# Mutating a minibinder against a viral DUF3168 protein

The target was a DUF3168 domain-containing protein from a viral metagenome, and the binder was a 64-residue helical miniprotein. Every structure and binding effect described here was computed, and none has been tested experimentally.

Target sequence: MQIEQGLMTYLLAQSGITDLVGQRIFFVKAAQDVEKPYLVLTKVTGPRESSHDGASGLAHPRFQVSVFAETYAGAKVIALAVQAALEGYQGLMDEVYVDGVFYDDENDFYEDDTKLYHVASDYIIWHGE

Starting design: NETARKALIRRMLEGGMSEALIDDILEFLDQVAPGDPEKQMRIVELFVKHYKENPEKFEKHARQ

Backbone model:
């Protein structure tokens, strides 16, 4: 999908993010045995989630950007770097013009099985199809 | 190096961070910017900036 690829390309171009996570940005699922820290991008879907405005013809999908890190301070600073790059952004993400990005929510978790802090932040991205 | 390490620690102490938080951040710096004191200081300044805005956001899970 063009906006998903656009989001990935955009985040990989942000030195404020790549200084912290390198190239370790994944859709849906991180690679096995990935180095920490890393980001996972998920397009949020469900029966209550609206992603298109018919009157304007704009799509407004919700994306969750999940930070996984071995320290809580690290997870939070990475989440803030992502917010700085995304919140209020207007312009190109690769070949897709983004009309605006809204920061919606953030939740903190600790993943007992992997011993990682997980900071999940939600963004609403308005763009043309 | 020891001089660069002292500067990082001093900066975080001046920012009001707890010893436990400083240890946590030093571990993070060693992971994301090993052997790169200039990058480590840039990241420390980023932590200090956000810490001033909301200290409890970072102290909540700092190492004991």
């Amino acid at each position: 999908m063009q906006i998903e690829q656009g989001l990935m390309t955009y985040l990989l171009a942000q030195s404020g993010i790549t200084d912290l996570v390198g190239q370790r940005i994944f859709f849906v699922k991180a690679a096995q045995d990935v180095e920490k820290p890393y980001l996972v991008l998920t397009k949020v879907t469900g029966p209550r989630e609206s992603s298109h405005d018919g009157a304007s013809g704009l799509a407004h999908p919700r994306f969750q950007v999940s930070v996984f890190a071995e320290t809580y301070a690290g997870a939070k600073v990475i989440a803030l770097a992502v917010q700085a790059a995304l919140e209020g952004y207007q312009g190109l993400m690769d070949e897709v013009y983004v009309d605006g990005v809204f920061y919606d929510d953030e939740n903190d978790f600790y993943e007992d099985d992997t011993k990682l802090y997980h900071v999940a932040s939600d963004y609403i991205i308005w763009h043309g199809e | 190096n020891e001089t660069a390490r002292k500067a990082l620690i001093r900066r975080m102490l001046e920012g009001g961070m707890s010893e436990a938080l400083i240890d946590d951040i030093l571990e993070f710096l060693d992971q994301v910017a090993p052997g790169d004191p200039e990058k480590q200081m840039r990241i420390v300044e980023l932590f200090v900036k956000h810490y001033k805005e909301n200290p409890e956001k970072f102290e909540k899970h700092a190492r004991q």

The starting design rested its second and third helices against the target helix bearing A73, G74, V77, I78 and L80, and against nearby L20. Binder residues F28, I43, L46, F47 and H50 covered this largely nonpolar surface. On one side, binder Q31, K39 and R42 made polar contacts with target K36, E70 and D19. On the other, the binder's closing loop lay over target Y72, K76 and Y117. Each design was built from, and compared with, the best so far, called the baseline.

Design 1. F28L and K39D were made together. F28 had packed against target L20, G74, V77 and I78, while K39 had lain against target D19 and hydrogen-bonded to its backbone. The pair was predicted to destabilize the complex severely. No reliable pose emerged. Leucine may have underfilled the ring's space, and aspartate may have been repelled by D19, but the two effects could not be separated.

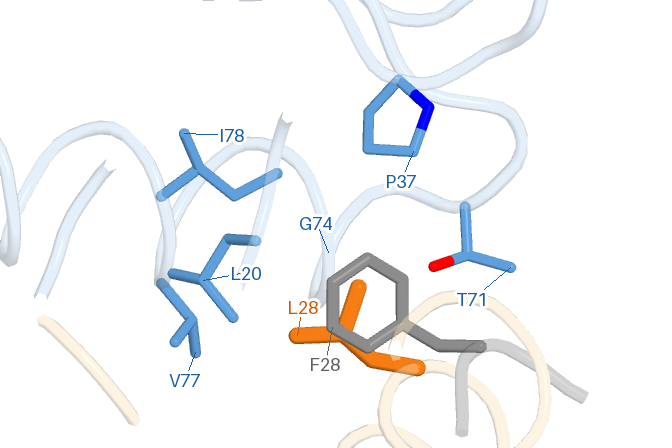
F28L is shown among target L20, G74, V77 and I78, with the old side chain gray, the new one orange and target residues blue. Each close-up shows one of several predicted models, with close polar atoms joined by dashes; the description keeps to bonds found in a majority of the models.

Design 2. H50M replaced a histidine that rested on target L80. Predicted affinity was lower, and the baseline stayed. Methionine reached target V77 and A81 as well as L80, and binder D24 gained contact with A73 and hydrogen bonds to the backbone of target Y72 and A73. These gains did not explain the decline, though a flexible chain may have suited the site less than a flat ring.

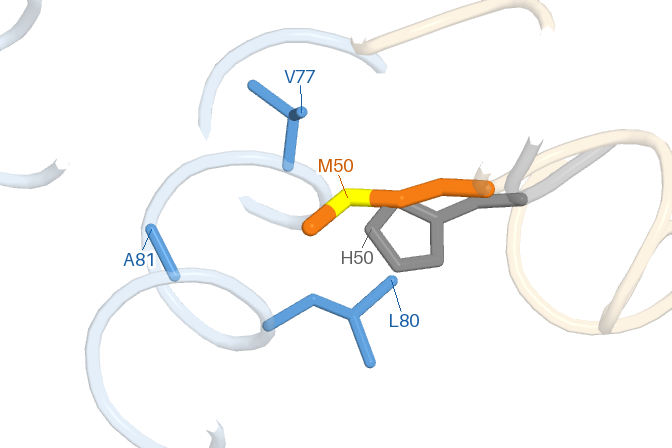
H50M is shown beside target V77, L80 and A81.

Design 3. Q31M changed a glutamine that touched target K36 and hydrogen-bonded to both its backbone and E70. The predicted effect was negative. The binder's placement became uncertain, plausibly because methionine, though similar in length, could not reproduce the amide's hydrogen bonds.

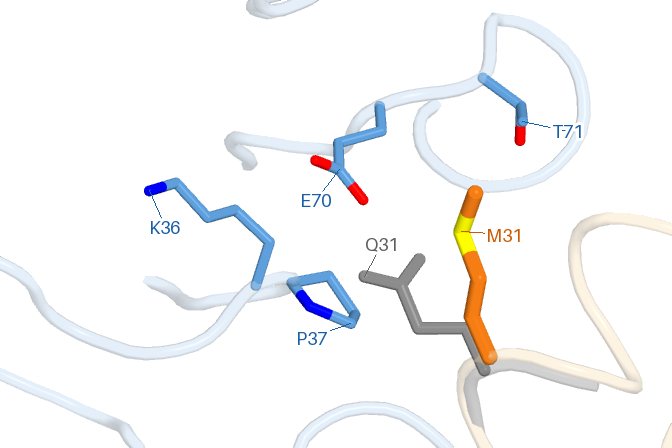
Q31M is shown near target K36, P37 and E70.

Design 4. H61E altered the closing loop, where histidine had packed against target Y72 and Y117. This was a poorer predicted binder. Glutamate only grazed target Y72 and D108, and binder D24 lost its packing on target T71. Exchanging ring contacts for a negative charge near D108 was a likely cost.

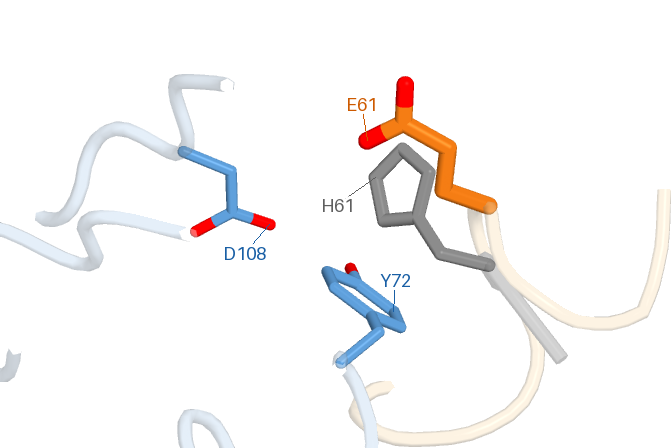
H61E is shown with target Y72 and D108, the old binder overlaid on the new pose.

Design 5. L21F and K60L changed two peripheral residues, which had brushed target A73 and Y72, respectively. Together they were predicted to be damaging. The model gave no trustworthy binding arrangement, and such faint original contacts offered little clue to which mutation was responsible.

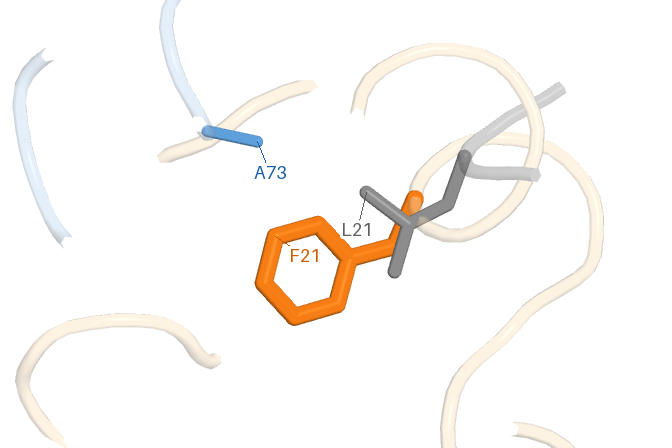
L21F is shown next to target A73.

Design 6. I25K put lysine in place of an isoleucine that made only glancing contact with target A73. Predicted affinity fell sharply, and the binder could not be placed with confidence. The lost contact alone seemed too small to account for this. Lysine may have brought charge too close to the nonpolar interface or disturbed the binder's own packing.

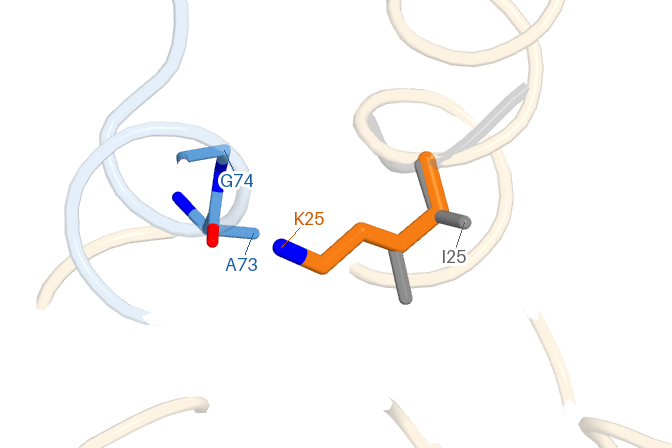
I25K is shown near target A73 and G74, with the variant superimposed on the earlier pose.

Design 7. H50L exchanged the histidine on target L80 for a branched, nonpolar residue. It was predicted to destabilize the complex. Leucine still touched L80, but the binder's loop contacts shifted. K57 left target K76 for L80 and a salt bridge with E106, and F58 traded target A73 for L80. Binder D24 also lost target T71. As with methionine, greater hydrophobicity apparently did not make up for losing the ring.

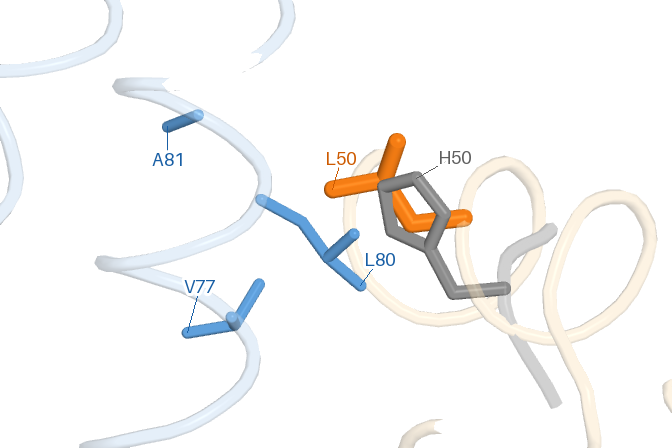
H50L is shown alongside target V77, L80 and A81.

Design 8. R42K and H50T altered the salt bridge to target D19 and the contact with target L80. The combined predicted effect was negative, and no dependable pose was found. Lysine kept the charge with less reach, while threonine offered little surface to cover L80. Either could have contributed.

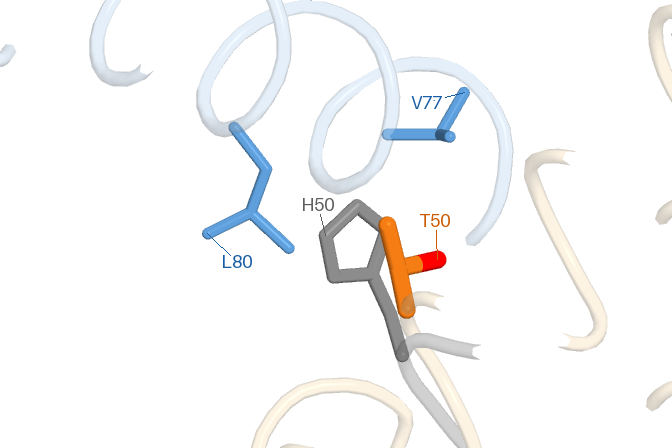
H50T is shown with target V77 and L80.

Design 9. L46V shortened a side chain that lay against target V77. The result was a poorer predicted binder whose position was unresolved. Valine may have fallen short of V77, and its branching close to the backbone generally suits a helix less well than leucine's shape.

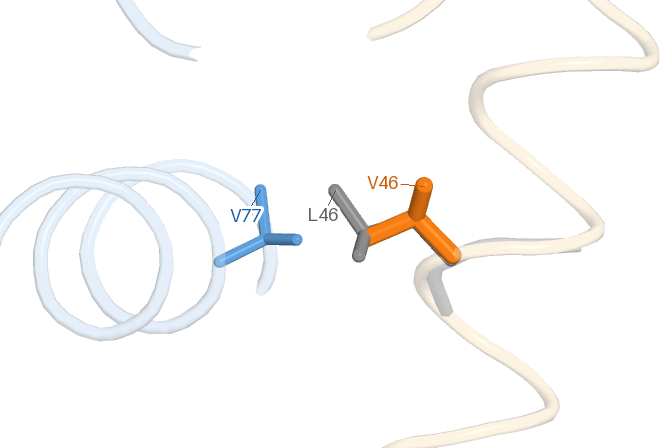
L46V is shown opposite target V77.

Design 10. F28K, made alone, replaced the ring that sat among target L20, G74, V77 and I78. It was predicted to be highly damaging. No convincing complex was modelled, probably because a narrow, charged side chain could neither fill this nonpolar site nor be buried there cheaply.

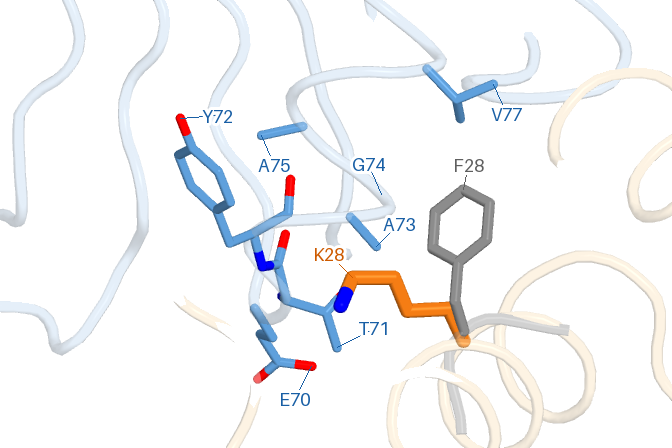
F28K is shown near target A73, G74 and V77, with the variant overlaid on the earlier pose.

Design 11. F28G and F47L removed two aromatic rings, the first from the site around target G74 and the second from target A73 and V77. Predicted affinity was lower. The binder adopted a different pose, in which G28 skimmed target A73, G74 and V77 while L47 met target L80 and A81. The shift suggested that one or both rings had helped fix the original orientation.

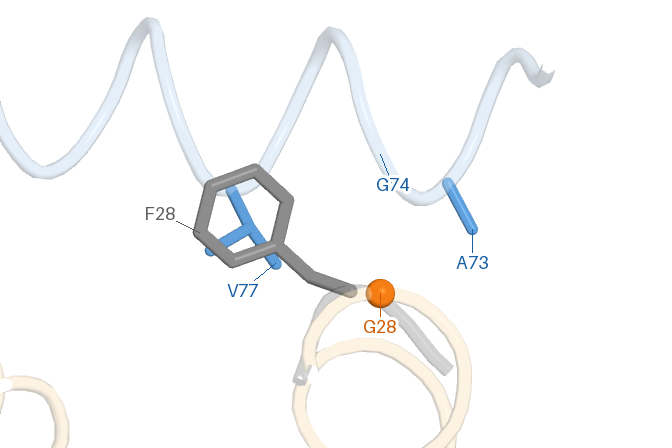
F28G is shown with target A73, G74 and V77, the old binder superimposed on the new pose.

Design 12. V32T and F47D changed residues that packed against target P37 and against target A73 and V77, respectively. The predicted effect was strongly negative, with no reliable docking arrangement. Both mutations made nonpolar contacts more polar. Aspartate facing V77 looked the harsher change, but neither was tried alone.

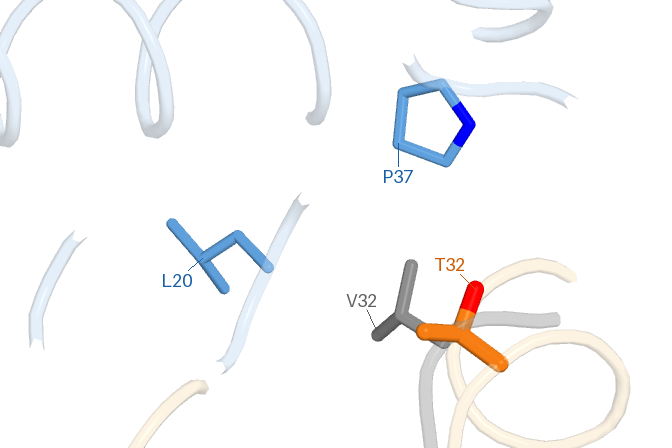
V32T is shown near target L20 and P37, with the variant placed on the earlier pose.

Design 13. E27Q neutralized a glutamate that only just reached target T71. It was predicted to be advantageous and became the new baseline. Glutamine packed against T71, perhaps because removing the charge eased repulsion from neighboring target E70.

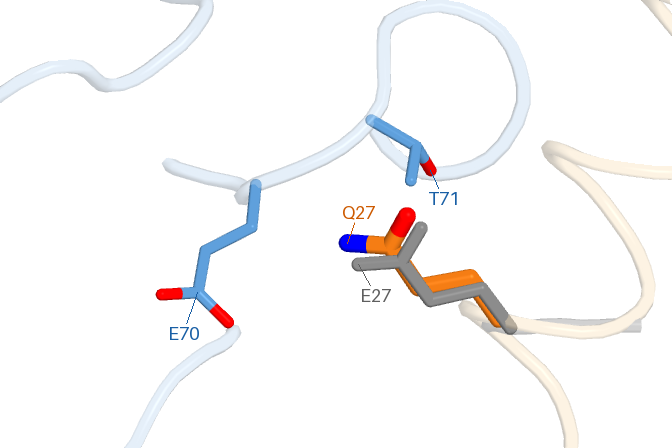
E27Q is shown beside target E70 and T71.

Design 14. D24E and H50F were added to the E27Q baseline, where D24 lightly touched target T71 and A73, and H50 rested on target L80. The pair was predicted to stabilize the complex, and both were carried forward. E24 packed against T71 and A73 and hydrogen-bonded to the A73 backbone, while F50 spread across target V77, L80, A81 and A84. Binder F58 gained target V77, and binder K60 gained packing on target Y72 and a hydrogen bond to Y117, although binder Q31 lost its packing on target K36. Longer reach at 24 and a broad nonpolar ring at 50 were both plausible benefits, but neither was isolated.

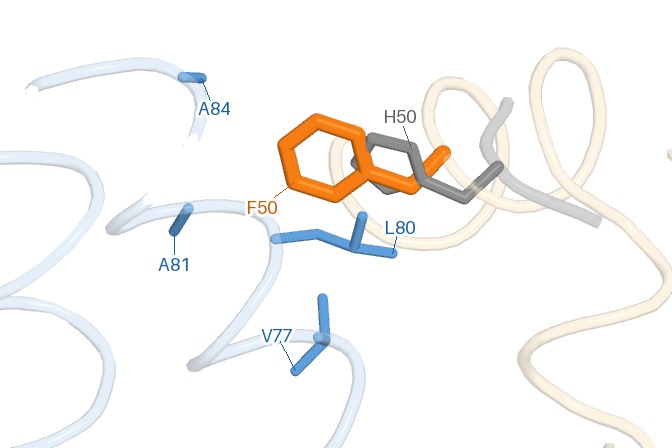
H50F is shown against target V77, L80, A81 and A84.

Design 15. E24V and F47V replaced the glutamate at target T71 and A73 and the ring on target A73 and V77. This was a much poorer predicted binder, and its pose was uncertain. The valines could neither supply the side-chain hydrogen bond nor match the ring's coverage, so either loss may have mattered.

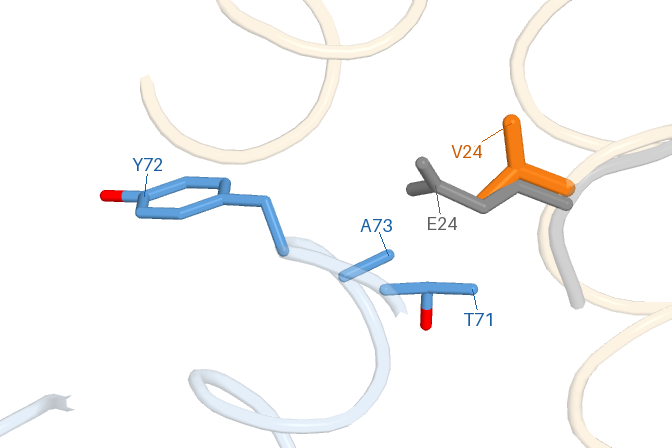
E24V is shown near target T71, Y72 and A73.

Design 16. K6E reversed a charge in the binder's first helix, at a position with no consistent target contact. Predicted affinity was higher, and the mutation joined the baseline. Glutamate made no lasting contact either, so the interface did not explain the gain. An effect on the binder's overall charge or helix stability was possible.

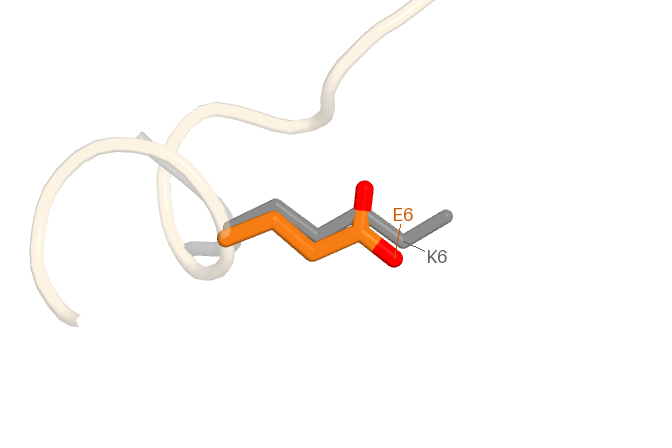
K6E is shown with no target residue close enough to be drawn.

Design 17. F28Y added a hydroxyl to the ring, which in this baseline touched target L20, P37, G74, V77 and I78. The predicted effect was negative, so phenylalanine stayed. Tyrosine hydrogen-bonded to the L20 backbone but lost V77. Elsewhere, binder E24 bonded to the target Y72 backbone, and binder N54 and K57 gained target L80 and K76, respectively. Burying the hydroxyl and losing V77 may have cost more than these contacts returned.

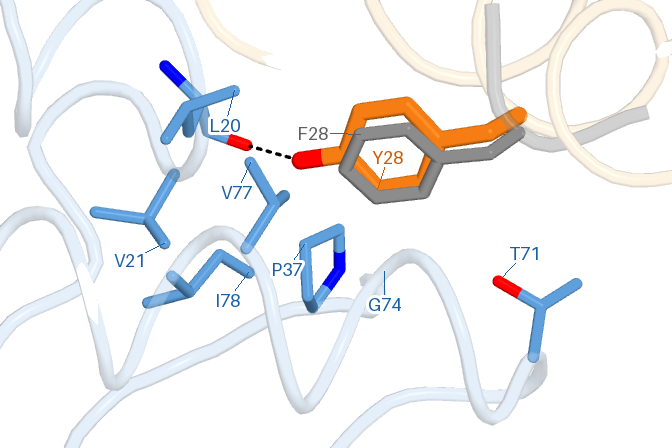
F28Y is shown among target L20, P37, G74, V77 and I78.

Design 18. R42A and K57I changed two basic residues. R42 had formed a salt bridge with target D19, while K57 had formed one with target E106 and touched L80. The pair was predicted to be tolerated, with essentially no change, and the baseline was retained. A42 had no stable target contact, and I57 packed against target K76 and L80. Binder E24 gained a bond to the target Y72 backbone and Q31 regained packing on target K36, while binder K60 lost Y72. The salt bridges may have contributed little, or the new contacts may have offset their loss.

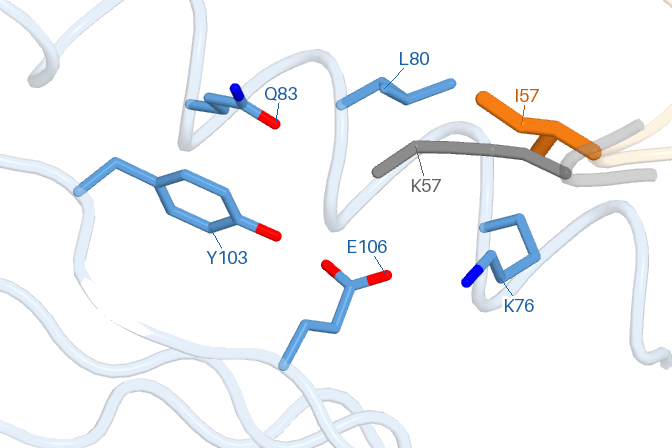
K57I is shown near target K76, L80 and E106.

The best design overall was design 16, carrying K6E, D24E, E27Q and H50F. It was a far better predicted binder than the starting design, and its interface was modelled with confidence.

Final design: NETAREALIRRMLEGGMSEALIDEILQFLDQVAPGDPEKQMRIVELFVKFYKENPEKFEKHARQ

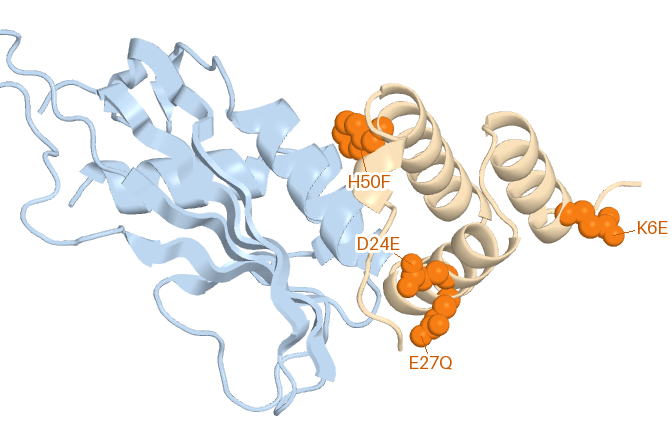
The whole final complex is shown with the target pale blue, the binder pale orange and the side chains that differ from the start as orange spheres.

The predictions favored close nonpolar coverage of target L20 and the helix around V77. On the binder, that meant phenylalanine at 28, leucine at 46 and isoleucine at 25. Phenylalanine was also favored at 47 and 50, though that evidence came from paired mutations. At the margins, the favored residues were glutamine at 31 for target K36 and E70, neutral glutamine at 27 for T71 and, alongside F50, glutamate at 24 for the A73 backbone. Glutamate at 6 helped without an evident contact, while the salt bridges from 42 and 57 appeared replaceable.

The predictions argued against charges or smaller side chains in the nonpolar center, a hydroxyl on the ring at 28, methionine or leucine at 50, and glutamate at 61. They favored side chains that matched the target's local shape and polarity, since extra contacts alone did not reliably raise predicted affinity.